A nanobody and a DUF424 family protein, mutation by mutation

The target, a DUF424 family protein (or one domain of it) from a Candidatus Woesearchaeota archaeon: MNIKIHKTKFSTTVALCDSNLIGKILKDKNPEIKLSERFYKGEDLSEEKVIAILKGANSTNIVGEKSIRIALKAGVIDKENIRKIKGVPFAISIAL

The starting binder, a nanobody of 112 residues: EVQLVESGGGLVQAGGSLRLSCVASGISLDDDILAWYRQPPGNERDWVATIVYDRKTYADSVKGRFTVSRDNAKNTLYLQMNSLEPEDTATYYCWDYKGDIWGQGTLVTVSS

Co-folded model of the target and the binder:
Amino acid sequence: MNIKIHKTKFSTTVALCDSNLIGKILKDKNPEIKLSERFYKGEDLSEEKVIAILKGANSTNIVGEKSIRIALKAGVIDKENIRKIKGVPFAISIAL
Amino acid sequence: EVQLVESGGGLVQAGGSLRLSCVASGISLDDDILAWYRQPPGNERDWVATIVYDRKTYADSVKGRFTVSRDNAKNTLYLQMNSLEPEDTATYYCWDYKGDIWGQGTLVTVSS
């Protein structure tokens, strides 16, 4: 799984994306969404390690079928929060 | 050489408490993502707790009973386990993100 960790002084944002989607443009009628390497491309880690990182994150940005499955398993997103663009599932979560 | 060494496991009766330690050498745990996992006998390794900065999160099965903490001066990660149940029987591992290294594990056995 491709995971990128964005740290600030006080918070972490975790981008989890299926590796085959990085760099693609998901075009819909209104917004284009680019899955840029700067935001999404990080390290390849196993599912068990990804779960620990997701659980520690202040916010998550999850794109792709495999990434969504893992994020659901980790409990950081709910099925009701999953959206699709051009058939690609994605979700964003924020811990308050 | 980077190493993580878990300790503090043992045999305890249900309702009891144990404190696990994970001492790091060759790497500083400062500004790291640290986690505890456990592997019950004959089962897959499961996530238990994560600490990042001051944020602590827990698996539902241990929430309210376990507390993760760290002491940066001693380069040590802790897991305080209270109200232990037989289902907590497992080998407990620590993991650090920066080194991507596991410890050797410490066995916890909870008897009824």

The site centers on a target helix carrying E48, K49, I51, A52, I53, K55 and G56. Around it lie the strand residues I5, K7, T8, S11, T12, E43 and L45, and the loop residues K9, F10, A57, N58, A95 and L96. Numbering runs sequentially along each chain and follows no antibody scheme. All structures here are computed, and each change in binding is a model's estimate of interface quality, not a measurement.

At the start, the nanobody's framework residues Y37, W47 and W102 lie against the helix, and its R45 forms a salt bridge with target E48. In CDR1, D31 engages target K7 and I33 rests on target I5 and I53. In CDR2, T50 and T57 hydrogen-bond to the helix backbone, and Y53 leans on target K7. In CDR3, W95 and Y97 both meet target I53, while D100 pairs with target K49. Each variant is made from and compared with the template, meaning the best design so far. Mutations are always in the binder.

The first variant, T57->I in CDR2, is expected to reduce affinity. Threonine lies against target K55 and hydrogen-bonds to its backbone. Isoleucine is also branched and keeps the packing, but it has no hydroxyl and the bond disappears. That missing polar contact is the likely cost, and the starting design remains the template.

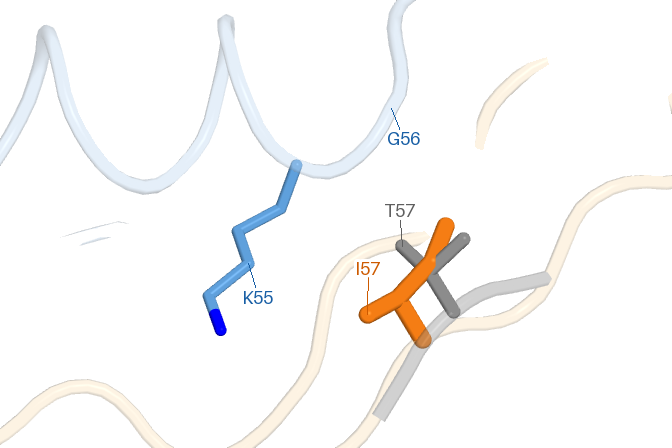
T57->I beside target K55 and G56, with the old side chain in gray, the new one in orange and target residues in blue. These views use one predicted model apiece and draw its polar contacts as dashes; the discussion ignores those that don't recur across predictions.

With D31->N in CDR1, the binder is predicted to bind more tightly. The neutral amide gives up the salt bridge to target K7, though the backbone hydrogen bond to that residue stays. Meanwhile binder Y53 gains packing on target F10 and S11. The salt bridge seems dispensable, and the benefit may come from how the neighboring loop settles. This variant becomes the template.

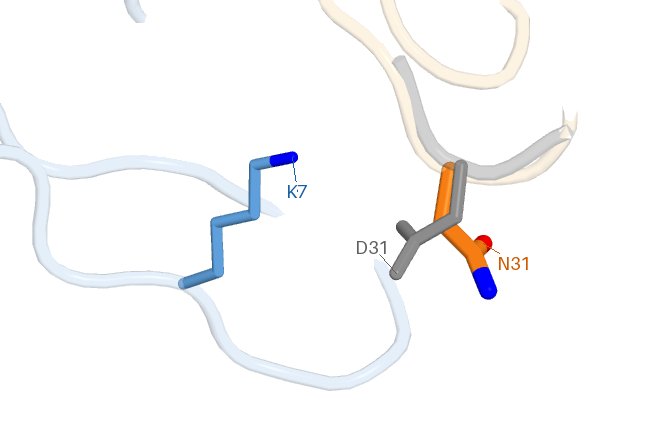
D31->N beside target K7.

Next door, D32->S is computed to be strongly unfavorable. The aspartate only grazes target K7, yet with serine the model cannot place the binder reliably. So marginal a contact does not explain the loss, and the template stays.

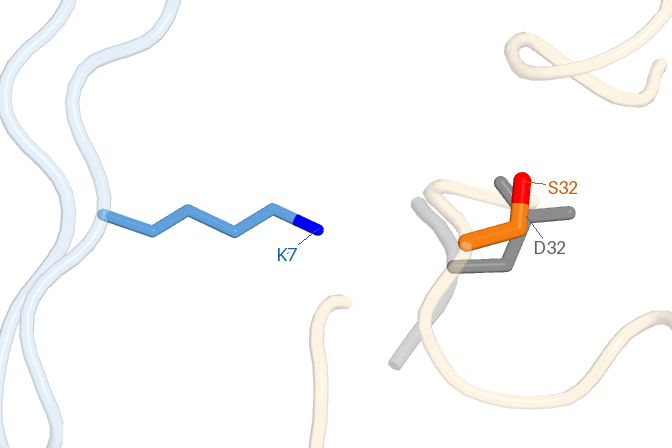
D32->S beside target K7.

The next variant combines D32->Q, T50->S, R55->N and Y97->S, and the predicted effect is strongly negative. No dependable complex emerges. In the template, binder D32 and R55 only skim the target, while T50 bonds to the backbone of target A52. Binder Y97 covers target I5, E43, L45 and I53 and hydrogen-bonds to E43. Serine could hardly fill the space of that ring, but with four mutations at once the blame cannot be assigned. None is kept.

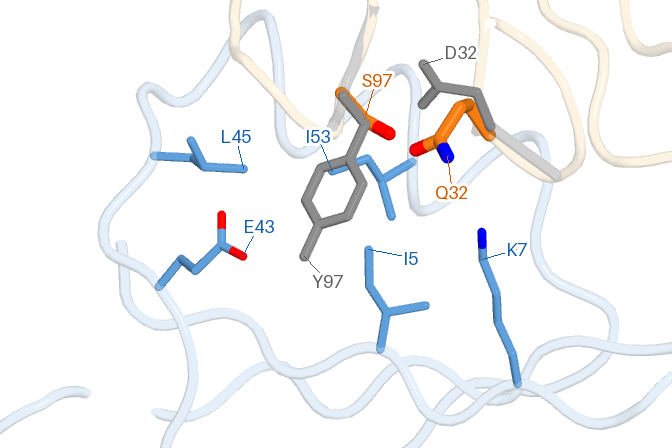
Y97->S and D32->Q overlaid on the template's pose, with target I5, K7, E43, L45 and I53.

V52->N in CDR2 leaves predicted affinity about the same. Asparagine keeps valine's packing on target G56 and adds hydrogen bonds to the G56 backbone and to target T12. Binder T50 and R55 also gain contacts, but I33 loses target I5 and Y53 loses target S11. Gains and losses may cancel, particularly since a polar group must shed water to make its new bonds. The template keeps valine.

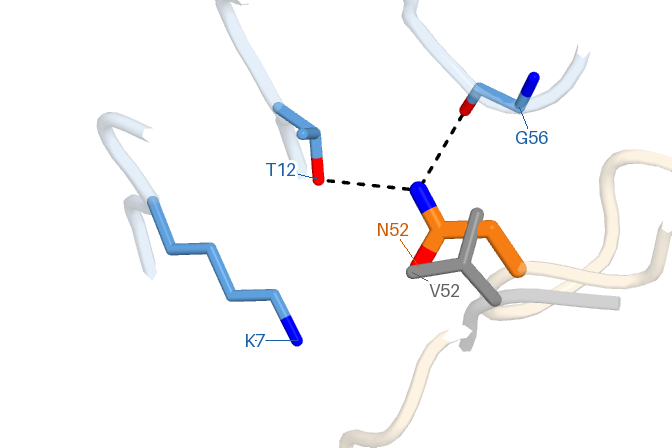
V52->N among target K7, T12 and G56.

For Y53->L, also in CDR2, the predicted effect is essentially neutral. Tyrosine hydrogen-bonds to the backbone of target T8 and lies against K9, F10 and S11. Leucine retains only the packing on F10 and S11. This edge of the site apparently does not require an aromatic ring, but leucine brings no advantage and is not adopted.

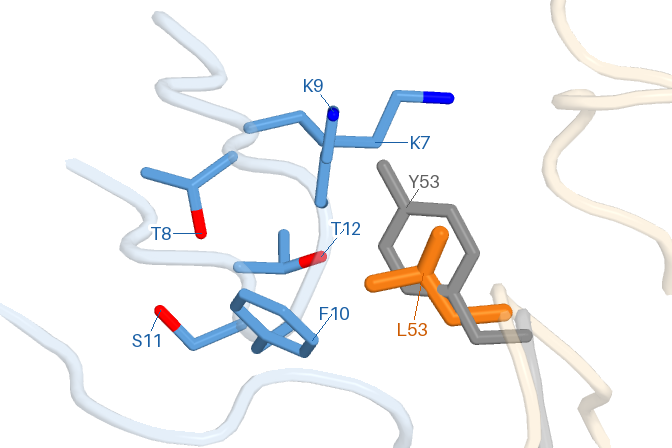
Y53->L beside the target stretch from K7 to T12.

A variant carrying T50->V, Y53->F, T57->D and D100->G is predicted to bind much more weakly. Its position on the target is uncertain, so the new contacts cannot be read. The mutations remove the hydroxyls from three residues that hydrogen-bond to the target backbone, at A52, T8 and K55 respectively, along with the charge that pairs with target K49. Several of these losses could contribute, and the template is unchanged.

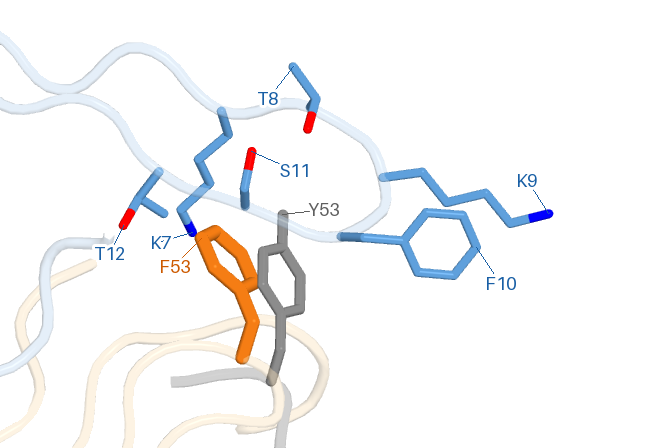
Y53->F overlaid on the template's pose, with target K7 through T12.

On its own, T50->N in CDR2 is expected to reduce affinity sharply. Asparagine still hydrogen-bonds to the backbone of target A52, so the losses lie elsewhere. Binder N31 loses its bond to target K7, Y37 loses its packing on target A52, and Y53 loses its bond to target T8 while coming to rest on K7. The longer side chain may nudge the whole binder out of position. Preserving one hydrogen bond is not enough, and threonine stays.

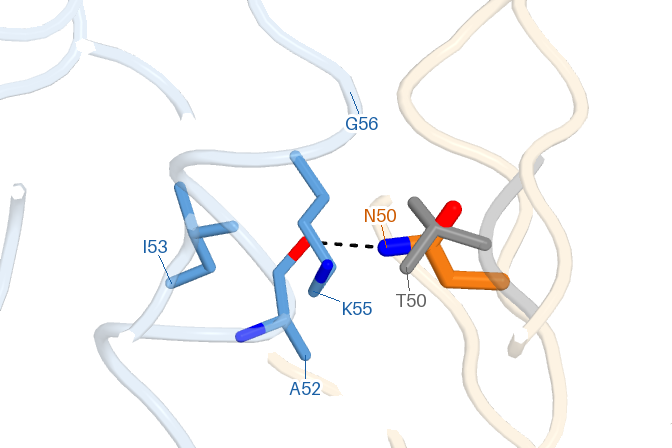
T50->N beside target A52, I53, K55 and G56.

Together, N31->D, D32->S, Y53->N and K98->D are computed to be favorable. The restored D31 keeps the backbone hydrogen bond to target K7 without regaining the salt bridge. Binder N53 replaces tyrosine's packing and its bond to T8 with hydrogen bonds to target K7 and the backbone of K9. Neither S32 nor D98, in CDR3, makes a lasting contact.

A small amide plausibly suits this polar edge, and the added negative charge may suit a site rich in lysines, but no single mutation can take the credit. Notice that D32->S, so costly alone in the prediction, is tolerated in this company. All four mutations enter the template.

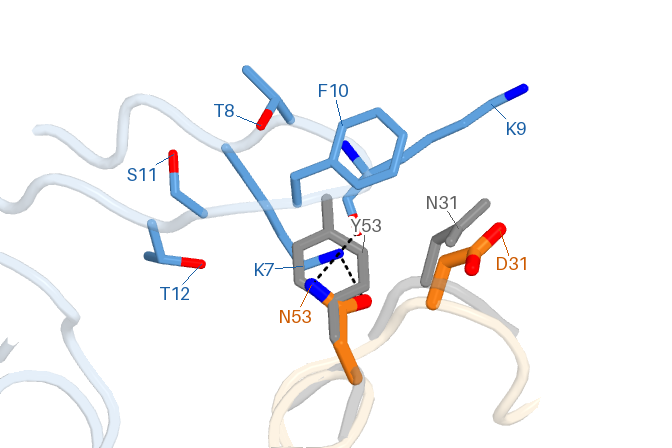
Y53->N and N31->D beside target K7 through T12.

For D31->E, R55->D, W95->F and Y97->N in combination, the predicted effect is large and negative. The model finds no convincing way to dock this variant. Two CDR3 rings shrink or vanish: W95, which lies on target K49 and I53, and Y97, which spans target I5, E43, L45 and I53. The variant also lengthens binder D31, next to target K7, and reverses the charge of binder R55. Lost hydrophobic cover is a reasonable suspect but is not tested separately, and the variant is dropped.

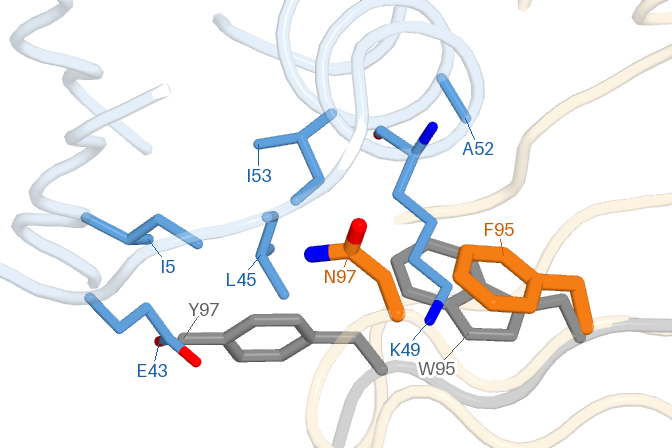
Y97->N and W95->F overlaid on the template's pose, with target I5, E43, L45, K49, A52 and I53.

The single mutation Y97->T is predicted to weaken binding greatly. Threonine touches only target I53, giving up the packing on I5, E43 and L45 and the hydrogen bond to E43. It has a hydroxyl, as tyrosine does, but seems too short to carry that group across to the target strands. The template keeps tyrosine.

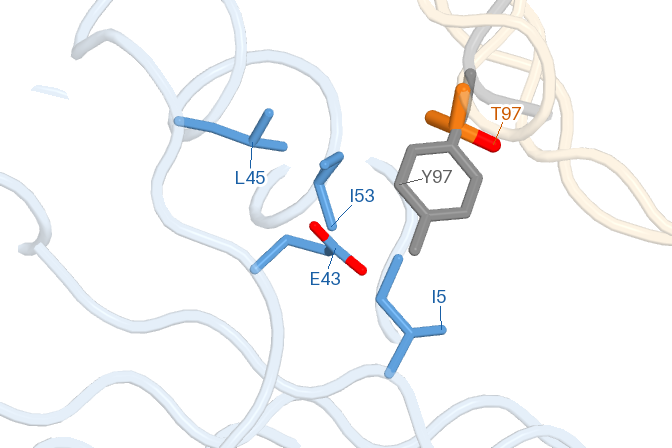
Y97->T among target I5, E43, L45 and I53.

Combining A35->I, N53->I, T57->V and Y97->M is computed to be highly unfavorable, and no trustworthy binding arrangement results. Binder A35 sits just within reach of target A52, where isoleucine might crowd the helix. The other three mutations put nonpolar side chains in place of residues that hydrogen-bond to the target: N53 to K7 and K9, T57 to K55, and Y97 to E43. Their separate effects are unknown, and none is carried forward.

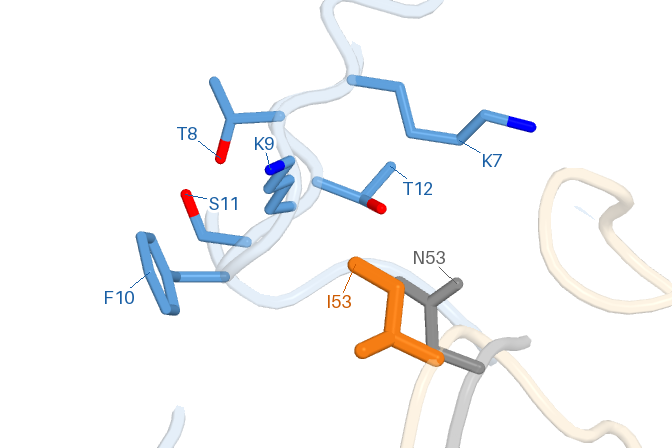
N53->I beside target K7 through T12.

R55->I in CDR2 is expected to reduce affinity substantially. Arginine only brushes target K55, G56, A57, N58 and A95, and isoleucine brushes just G56 and N58. Binder N53 also loses its hydrogen bond to the backbone of target K9. These changes seem small for such an effect, though arginine may help hold CDR2 in shape. It remains in the template.

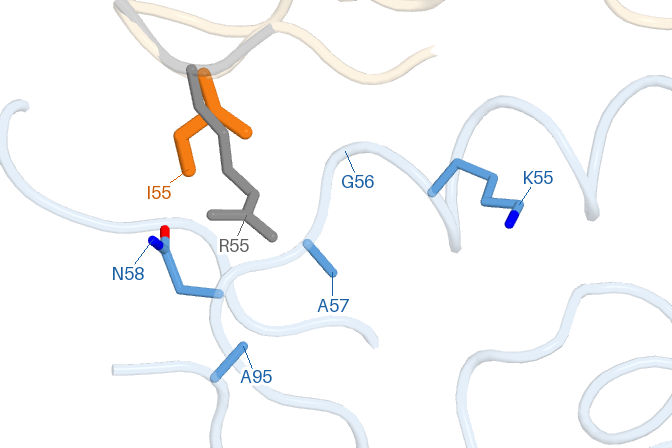
R55->I near target K55, G56, A57, N58 and A95.

With I33->F in CDR1, the binder is predicted to bind far more weakly. Isoleucine nestles against target I5 and I53, whereas the phenylalanine variant cannot be positioned with any certainty. Both side chains are hydrophobic, so the likely problem is shape, with a broad, rigid ring too bulky for the space. Isoleucine is retained.

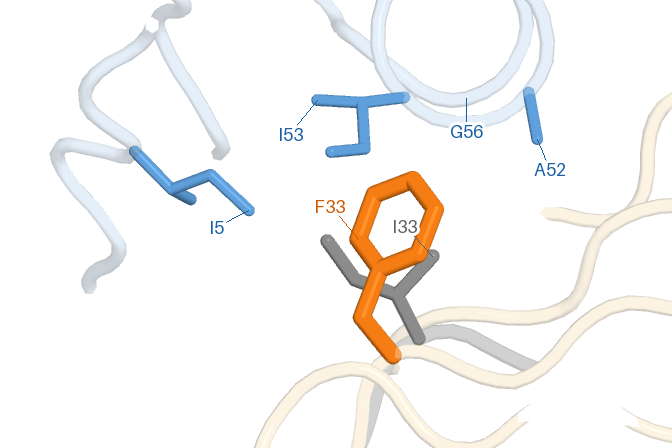
I33->F among target I5, A52, I53 and G56.

In CDR3, D100->Q has a strongly negative predicted effect. Aspartate forms a salt bridge with target K49, while neutral glutamine makes only glancing contact with E43, L45 and K49. This charge pair appears to matter in a way that the one at target K7 does not, so salt bridges need judging one at a time. The template keeps D100.

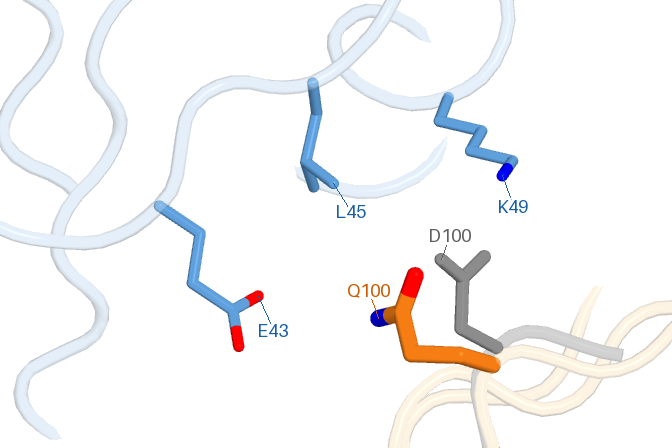
D100->Q near target E43, L45 and K49.

Y97->H is expected to enhance affinity. Histidine keeps the packing on target I5 and E43 and the hydrogen bond to E43, while giving up L45 and I53. The comparison with threonine, which kept only I53, suggests that the strand contacts at I5 and E43 are the valuable ones. A compact ring with a hydrogen-bond donor may fit beside the glutamate more comfortably, although the contacts alone do not show why it beats tyrosine. This variant becomes the template.

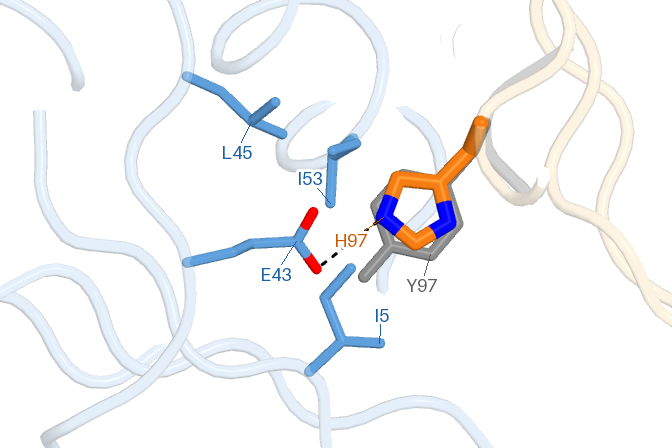
Y97->H among target I5, E43, L45 and I53.

T50->Y is computed to be very unfavorable. In the template, threonine bonds to the backbone of target A52 and lies against G56, and with tyrosine the model settles on no reliable complex. As with asparagine, a side chain larger than threonine probably lacks room so close to the helix. The mutation is not kept.

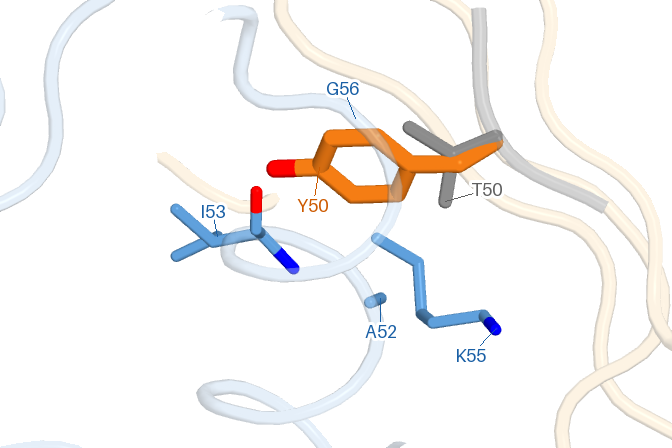
T50->Y overlaid on the template's pose, with target A52, I53, K55 and G56.

The best design overall is therefore the template that acquired H97: EVQLVESGGGLVQAGGSLRLSCVASGISLDDSILAWYRQPPGNERDWVATIVNDRKTYADSVKGRFTVSRDNAKNTLYLQMNSLEPEDTATYYCWDHDGDIWGQGTLVTVSS

It differs from the start by D32->S, Y53->N, Y97->H and K98->D, with position 31 back at aspartate. It is predicted to bind much more tightly than the starting nanobody, and the model is confident in its interface. In this complex, binder N53 hydrogen-bonds to the backbone of target T8 and K9, and binder R55 to that of target G56.

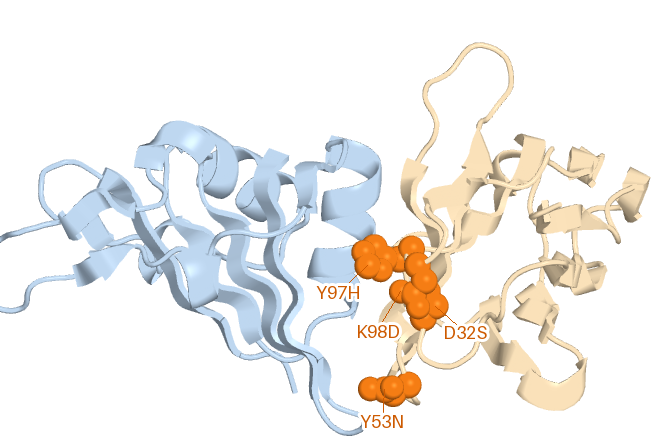
The whole final complex, with the target in pale blue, the binder in pale orange and the side chains that differ from the start as orange spheres.

The predictions favor a binder that covers the target helix closely and ties down its edges with polar contacts. The binder's Y37, W47, W95 and W102 supply the aromatic cover, and its R45 pairs with target E48, although none of these is tested alone. Target I5 and I53 are well served by isoleucine at binder position 33, and target K49 by a negative charge at position 100. The helix backbone at A52 and K55 favors small, hydroxyl-bearing threonines at binder positions 50 and 57. Target I5 and E43 favor a hydrogen-bonding ring at position 97, with histidine the best tried. Position 53, facing target K7 through S11, accepts tyrosine, leucine or, alongside other mutations, asparagine.

The predictions argue against extra bulk at binder positions 33 and 50, a short side chain at 97, a neutral one at 100, and isoleucine at 55 or 57. They also favor caution with residues that hardly meet the target, such as binder 32 and 55, where a mutation can cost far more than the contacts suggest.